# Editing a nanobody against a carboxypeptidase regulatory-like domain

The target was a carboxypeptidase regulatory-like domain-containing protein from Filimonas.

Target sequence, possibly one domain of the protein: MIMSITDSYRFVPYTIKGSVVAASDQRPLEKVYVSAVMGEEEALTDKNGNFELHTWQHLPITVQVVHADFVSEKVVLTDVSEKQVFRLRKK

Starting nanobody, numbered sequentially rather than by an antibody scheme: EVQLLESGGGLVQPGGSLRLSCAASGRPLRIFNTAWFRQAPGKERELVSEIQSGNNIKYADSVKGRFTISRDNSKNTLYLQMNSLKPEDTAVYYCNASFWGDGTVEVYWGQGTLVTVSS

Predicted starting complex, target first:
């Protein structure tokens, strides 16, 4: 019995792209941790507040967004096809 | 450059309605994350509603079912229909257009329009 090429699986992680901004003024936040699996699936926002996170989690995906000067957020994503915007409130 | 001009604020009784408009000049609003924010005296500015550039719409929990955001791209204008208004909706309402690109960040605010809900 020969498996057809159409039965092959391609395992790639989800790519979650987005920006993290301050809730009060919509300005980007650098050096924000964005994680799907703490210690394993993490990204850090760049100077423009942008991040790219790769995750093997299945939807829905819970993402933690953490910065020392801002209130931490958990965001549950049911769709990752669009660029995400996460907003943090200052402590 | 983008210039944003809000209008439609005023004094209204509880349970009333207002429609806010934000006319934009310069660049098309459709390329931005467009939003309404509000700020009550002594409080932080808060997101009320947004239309993201991919047309996803989001509302603050406090306004869901009462407020409706929309954008008319031919008039380059963002709207906020506010129904069933409550005294806690009293605030200055601001229009915002934001773009967070890889090499460019643009954030524009209007001057605000005052909404007062009082009997």
């Amino acid at each position: 019995m020969i498996m057809s090429i159409t039965d092959s699986y391609r395992f790639v992680p989800y790519t979650i792209k987005g920006s993290v901004v301050a809730a009060s003024d919509q300005r980007p936040l650098e050096k924000v941790y964005v994680s799907a699996v703490m210690g394993e699936e993490e990204a850090l926002t760049d100077k423009n507040g942008n991040f790219e996170l790769h995750t093997w989690q299945h939807l829905p995906i819970t993402v933690q967004v953490v910065h020392a000067d801002f209130v931490s957020e958990k965001v549950v994503l049911t769709d990752v096809s669009e660029k995400q915007v996460f907003r943090l409130r200052k402590k | 450059e983008v210039q944003l001009l809000e209008s439609g604020g005023g004094l209204v009784q509880p349970g009333g309605s207002l429609r806010l408009s934000c006319a934009a000049s310069g660049r098309p609003l459709r390329i931005f994350n467009t939003a309404w924010f509000r700020q009550a005296p002594g409080k932080e500015r808060e997101l009320v509603s947004e239309i993201q550039s991919g047309n996803n719409i989001k509302y603050a929990d406090s306004v869901k079912g009462r407020f409706t955001i929309s954008r008319d791209n031919s008039k380059n204008t963002l709207y906020l229909q506010m129904n069933s208004l409550k005294p806690e909706d009293t605030a200055v309402y601001y229009c915002n257009a934001s773009f967070w690109g890889d090499g460019t960040v643009e954030v524009y605010w209007g001057q605000g329009t005052l909404v007062t809900v009082s009997s």

All structures and binding effects described here came from a predictive model, not from laboratory measurements.

## The CDR3 loop

The nanobody variant Asn56→Gly/Gly101→Thr was predicted to destabilize the complex severely relative to the starting design, which served as the baseline. The model could no longer place the binder reliably. Asn56 in CDR2 had made no lasting contact, whereas the backbone of Gly101 in CDR3 had hydrogen-bonded to target Asn50. Branched threonine may have disfavored the loop shape needed for that bond.

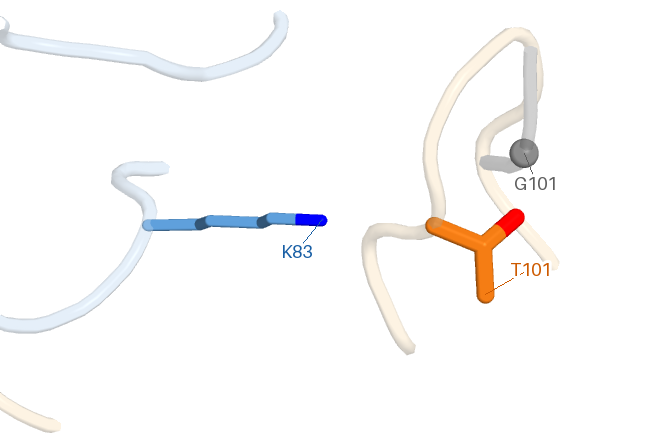
Gly101→Thr near target Lys83, with the old side chain in gray, the new one in orange and target residues in blue. Each close-up shows one of several predicted models, with close polar atoms joined by dashes; some don't hold up in repeat predictions, and the text doesn't count them.

Ser98→Gln/Trp100→Leu/Val105→Gln was predicted to bind far worse, again without a dependable binding mode. Trp100 had lain against target Ser19, Val21, Gln26 and Val85, Val105 had met target Pro28 and Asn48, and Ser98 had grazed target Gln26. Losing both an aromatic ring and a nonpolar neighbor for the proline was a plausible cause, though the edits could not be separated.

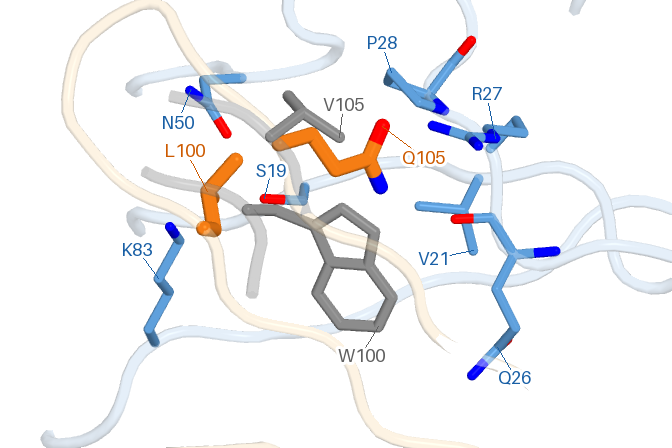
Trp100→Leu/Val105→Gln laid onto the baseline pose, with target residues including Val21, Gln26 and Pro28.

## CDR2 and the neighboring CDR3 contacts

For Glu50→Gly/Asn96→Phe/Gly103→Ala, the predicted effect was strongly negative, and the binder's position became uncertain. Glu50 in CDR2 had formed a salt bridge with target Arg87, and Asn96 in CDR3 a hydrogen bond with target Gln26. Neither new side chain could supply those interactions. Gly103 had only brushed target Asn48.

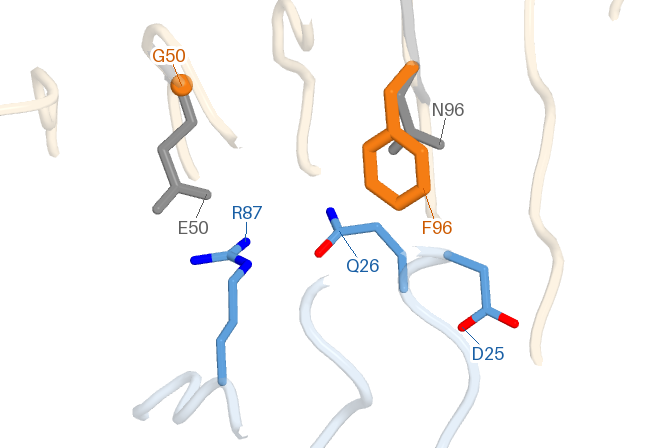
Asn96→Phe/Glu50→Gly laid onto the baseline pose, with target Asp25, Gln26 and Arg87.

Glu50→Trp/Asp102→Lys was much less likely to bind, by the model, which found no convincing arrangement. Tryptophan removed the charge that had paired with target Arg87. Asp102 had bonded to target Asn48 through its backbone, which lysine also has, so any harm from that edit was harder to explain.

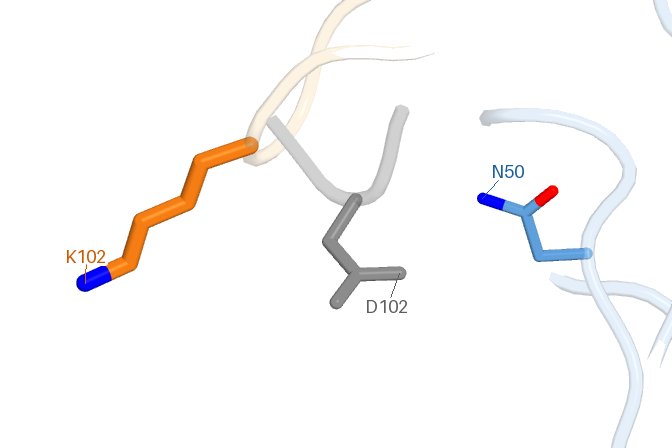
Asp102→Lys laid onto the baseline pose, near target Asn50.

Glu50→Trp/Gln52→Val was also predicted to destabilize the complex greatly, leaving its geometry unresolved. Gln52 had made only glancing contact with target Val85. Every variant lacking Glu50 had fared badly, suggesting that the salt bridge mattered, although each carried other edits. The starting design remained the baseline.

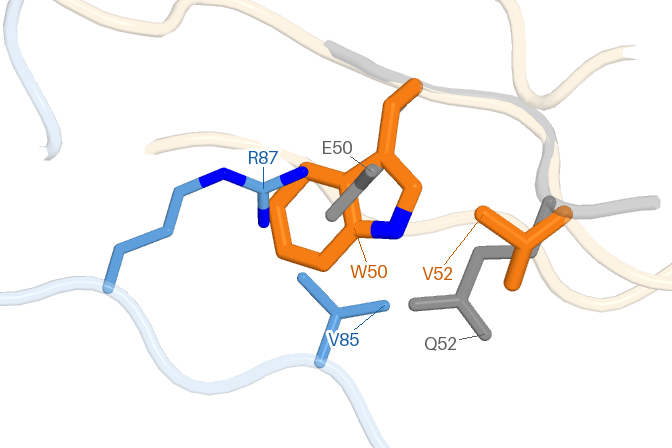
Glu50→Trp/Gln52→Val laid onto the baseline pose, with target Val85 and Arg87.

Asn56→Ser/Thr104→Gly was predicted to bind far better and became the baseline. Neither original residue had held a steady contact. Ser56 now hydrogen-bonded to target Glu82, a natural acceptor for a hydroxyl group. Gly104 lightly touched target Asn48, and the binder's Gly101 gained a backbone bond to that residue. Glycine's flexibility may have helped CDR3 settle, but either edit could have produced the gain.

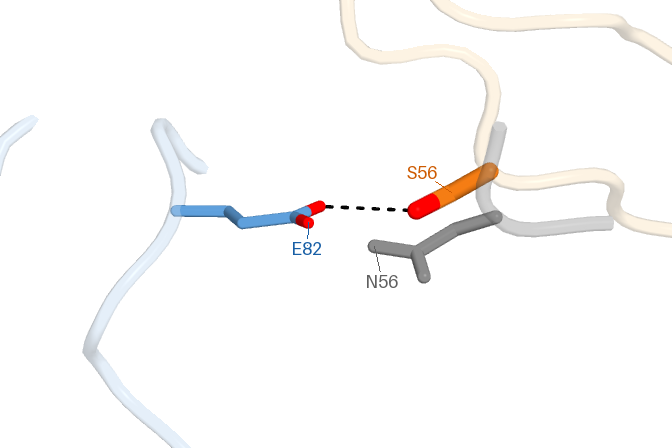
Asn56→Ser beside target Glu82.

## The target surface around Gln26 and Asn48

Trp100→Phe/Val105→Pro/Val107→Gln left predicted binding essentially unchanged and was not retained. Phe100 still covered target Ser19, Val21 and Val85 but gave up tryptophan's contacts with target Gln26 and Pro28. Pro105 kept target Pro28 while losing Asn48. Where Val107 had rested against target Gln26 and Arg27, Gln107 hydrogen-bonded to Gln26 and the Asp25 backbone. The binder's Ser98 also gained a bond to target Gln26, so gains and losses may have cancelled.

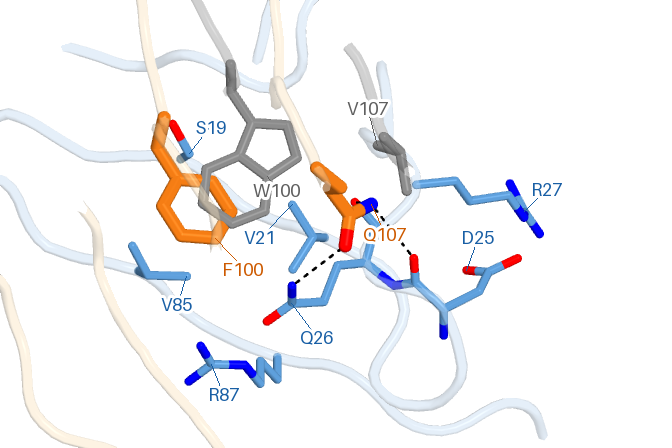
Trp100→Phe/Val107→Gln, with target residues including Val21, Asp25, Gln26 and Val85.

The predicted effect of Ser98→Leu/Gly103→Tyr was negative. The binder adopted a different pose, in which Leu98 pressed against target Gln26, Val85 and Arg87, while Tyr103 lost glycine's faint contact with target Asn48. The larger side chains may not have fitted the earlier arrangement, and leucine's added contacts evidently did not compensate.

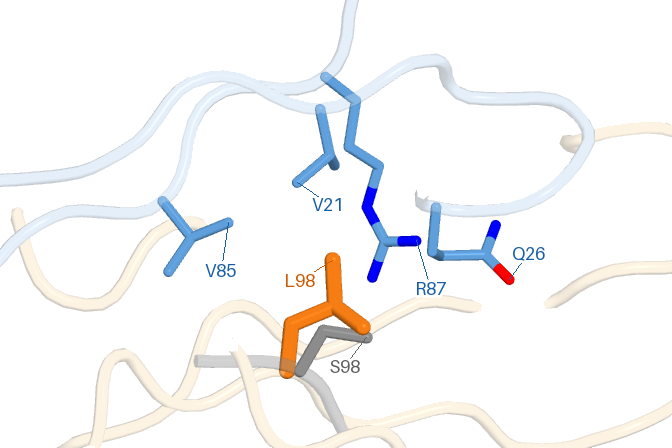
Ser98→Leu, with the old binder laid onto the new pose beside target Val21, Gln26, Val85 and Arg87.

Gly54→Ser/Ser56→Lys/Val105→Pro was predicted to bind worse. In CDR2, Ser54 made fuller contact with target Glu82 than glycine had, but Lys56 lost serine's hydrogen bond and formed no steady salt bridge in its place. The binder's Pro105 and Gly101 both lost contact with target Asn48. Because Pro105 had also appeared in a neutral variant, the CDR2 edits were reasonable suspects.

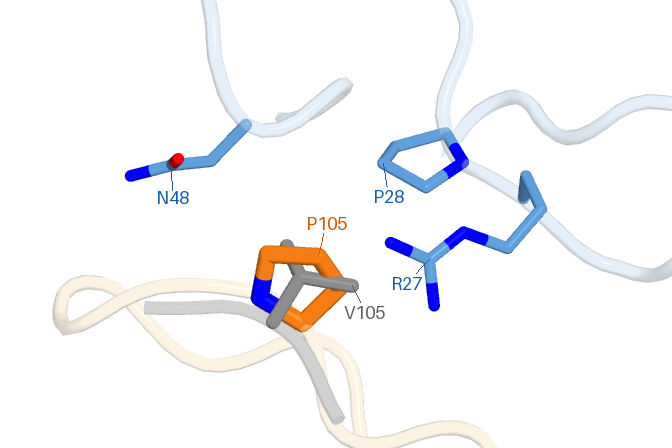
Val105→Pro with target Arg27, Pro28 and Asn48.

Ser98→Lys/Gly104→Tyr was predicted to destabilize the complex sharply, and no reliable pose emerged. The original residues had only skimmed target Gln26 and Asn48, respectively. Such light contact need not mean spare room: both replacements were bulky, and tyrosine also removed the glycine's backbone freedom.

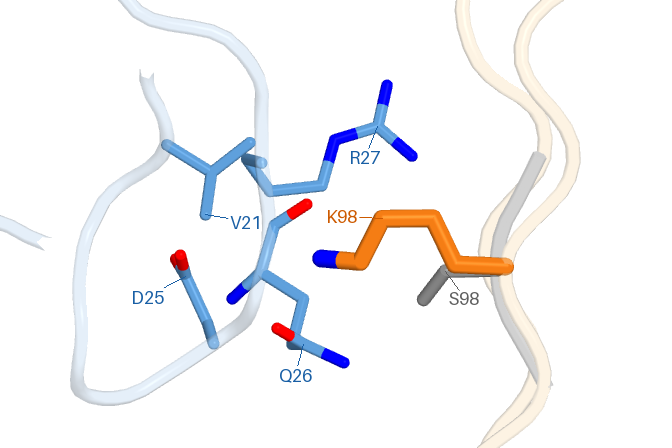
Ser98→Lys laid onto the baseline pose, with target Val21, Asp25, Gln26 and Arg27.

By the model, Gly54→Ser/Trp100→Tyr/Val105→Ile was far less likely to bind, with no trustworthy placement. The edits altered residues that had met target Glu82, Val21 and Pro28, respectively. Tyrosine's hydroxyl might have suited the target's valines poorly, but the earlier contacts did not explain so large a loss from such conservative edits.

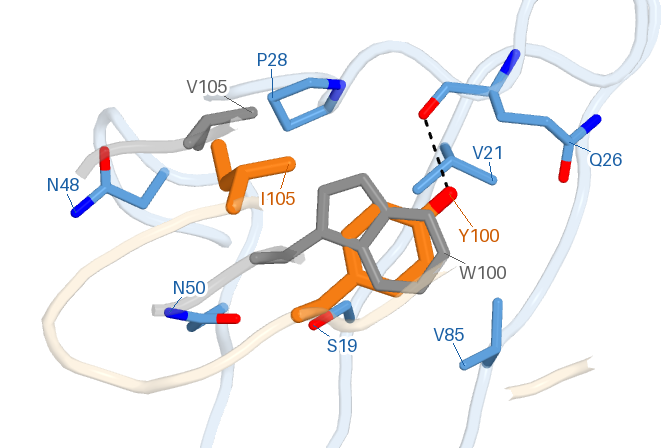
Trp100→Tyr/Val105→Ile, with target residues including Val21, Gln26, Pro28 and Val85.

Trp100→Phe/Gly104→Pro had a strongly negative predicted effect. Phe100 lay against target Ser19, Lys83 and Val85, without tryptophan's contacts to Val21, Gln26 and Pro28. Pro104 met target Asn48 more closely than glycine had, but the binder's Gly101 and Asp102 lost their backbone bonds to it and gained others to target Lys83 and Asn50. Framework Arg45 also lost its bond to target Ser24. Since Phe100 had been tolerated before, rigid proline probably distorted the loop.

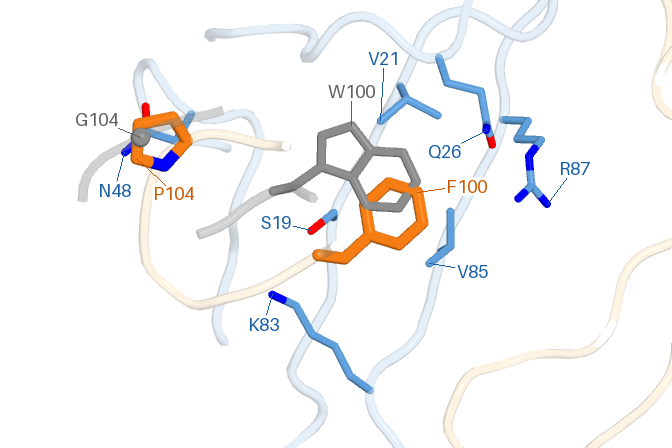
Trp100→Phe/Gly104→Pro, with target residues including Val21, Asn48, Lys83 and Val85.

Gly54→Ala/Ser98→Arg was predicted to bind much worse, and the model could not settle on a complex. The original residues had made marginal contacts with target Glu82 and Gln26, respectively. Every enlargement at binder position 98 had now accompanied a loss, consistent with limited space, but so had every replacement of Gly54.

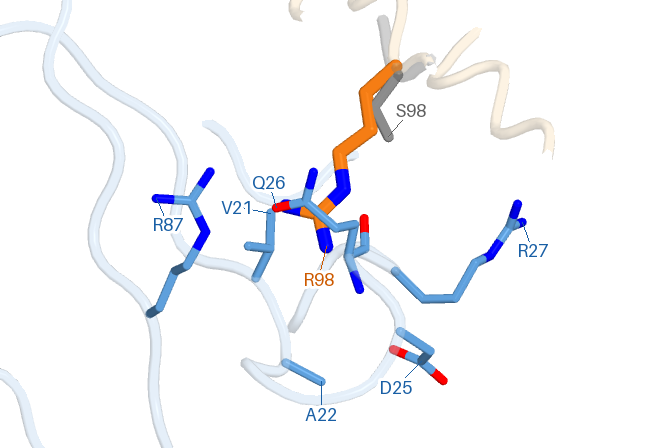
Ser98→Arg laid onto the baseline pose, with target residues including Val21, Gln26 and Arg87.

Arg30→Asn/Trp100→Phe/Val107→Gln was predicted to stabilize the complex and became the baseline. Phe100 contacted target Ser19, Val21, Lys83 and Val85, keeping the backbone bond to Lys83. It released target Gln26, which now hydrogen-bonded to the binder's Ser98 and Gln107. Gln107 also bonded to the target's Asp25 backbone, polar chemistry that valine could not offer. The binder's Asp102 gained a backbone bond to target Asn50, while its Gly101 and Val105 lost target Asn48.

Position 30 in CDR1 made no steady contact before or after. This variant differed from the neutral Phe100/Gln107 variant only in having Asn30 and keeping Val105, so one or both differences presumably tipped the balance.

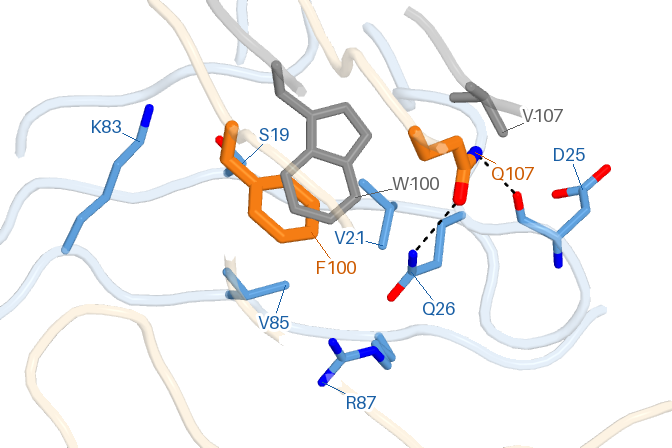
Trp100→Phe/Val107→Gln, with target residues including Val21, Asp25, Gln26, Lys83 and Val85.

## Contacts with target Glu82 and Gln26

Gln52→Asn/Gly103→Leu/Gln107→His was predicted to destabilize the complex substantially. Asn52 turned a faint contact with target Glu82 into a hydrogen bond, and Leu103, like glycine, only grazed target Asn48. His107 bonded to the backbone of target Gln26 but lost glutamine's bonds to that residue's side chain and the Asp25 backbone. Those losses, or strain from replacing Gly103, may have outweighed the gain.

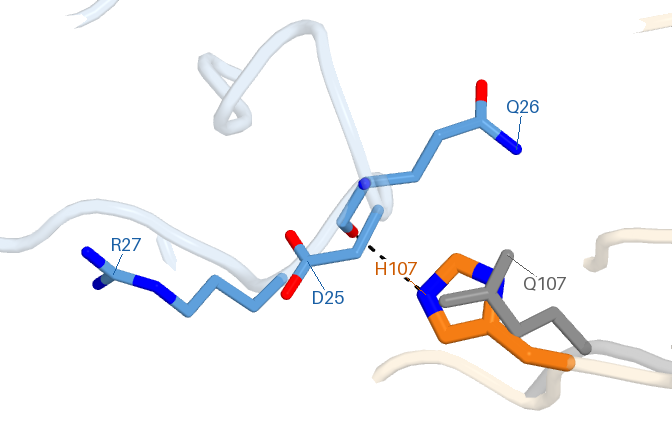
Gln107→His with target Asp25, Gln26 and Arg27.

Ile31→Asp/Gln52→Thr was more likely to bind, by the model, and was carried forward as the baseline. Thr52 hydrogen-bonded to target Glu82, which Gln52 had scarcely reached. A short hydroxyl side chain plausibly suited this carboxylate, although the Asn52 variant had shown that a bond here did not guarantee improvement. Position 31 in CDR1 had no steady contact in either form, and an indirect contribution could not be excluded.

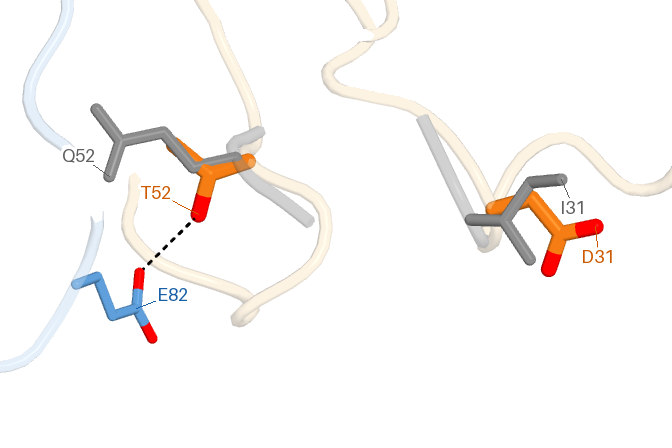
Gln52→Thr/Ile31→Asp with target Glu82.

Ser56→Asn/Ser98→Ala had no appreciable predicted effect, so the baseline stood. Ser56 had by now only a slight contact with target Glu82, and Asn56 formed a hydrogen bond there. Ala98 lost serine's bond to target Gln26, while the binder's Phe100 exchanged side-chain contact with target Lys83 for Ser19. The changes may have offset each other.

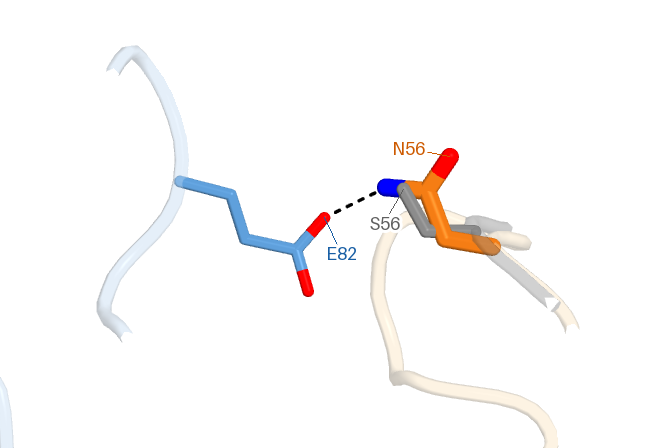
Ser56→Asn beside target Glu82.

## The resulting interface

The best design carried Arg30→Asn/Ile31→Asp/Gln52→Thr/Asn56→Ser/Trp100→Phe/Thr104→Gly/Val107→Gln. It was predicted to bind far better than the starting nanobody, with a confidently modelled interface.

Final sequence: EVQLLESGGGLVQPGGSLRLSCAASGRPLNDFNTAWFRQAPGKERELVSEITSGNSIKYADSVKGRFTISRDNSKNTLYLQMNSLKPEDTAVYYCNASFFGDGGVEQYWGQGTLVTVSS

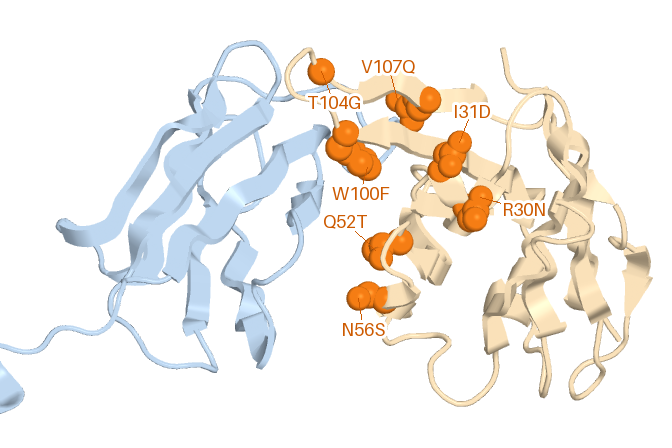
The final complex, with the target in pale blue, the binder in pale orange and side chains that differ from the start as orange spheres.

The predictions favored a binder with an aromatic ring at position 100, phenylalanine in the best design, over target Val21, Lys83 and Val85. Target Gln26 was best served by polar partners, the binder's Asn96, Ser98 and Gln107, with the last also reaching the target's Asp25 backbone. In CDR2, the model favored acidic Glu50 opposite target Arg87 and short hydrogen-bond donors at positions 52 and 56 near target Glu82.

The backbone of binder residues 101 and 102 held target Asn48 and Asn50, and nonpolar Val105 met target Pro28. Framework residues completed the interface: Phe37 against target Gln26, Arg45 against Ser24, Leu47 against Arg87 and Trp109 against Asp25.

The predictions argued against removing the acid at binder position 50, enlarging position 98 beyond serine, or replacing the glycines at 54, 101, 103 and 104. Because edits always came in combination, these preferences remained inferences rather than isolated effects.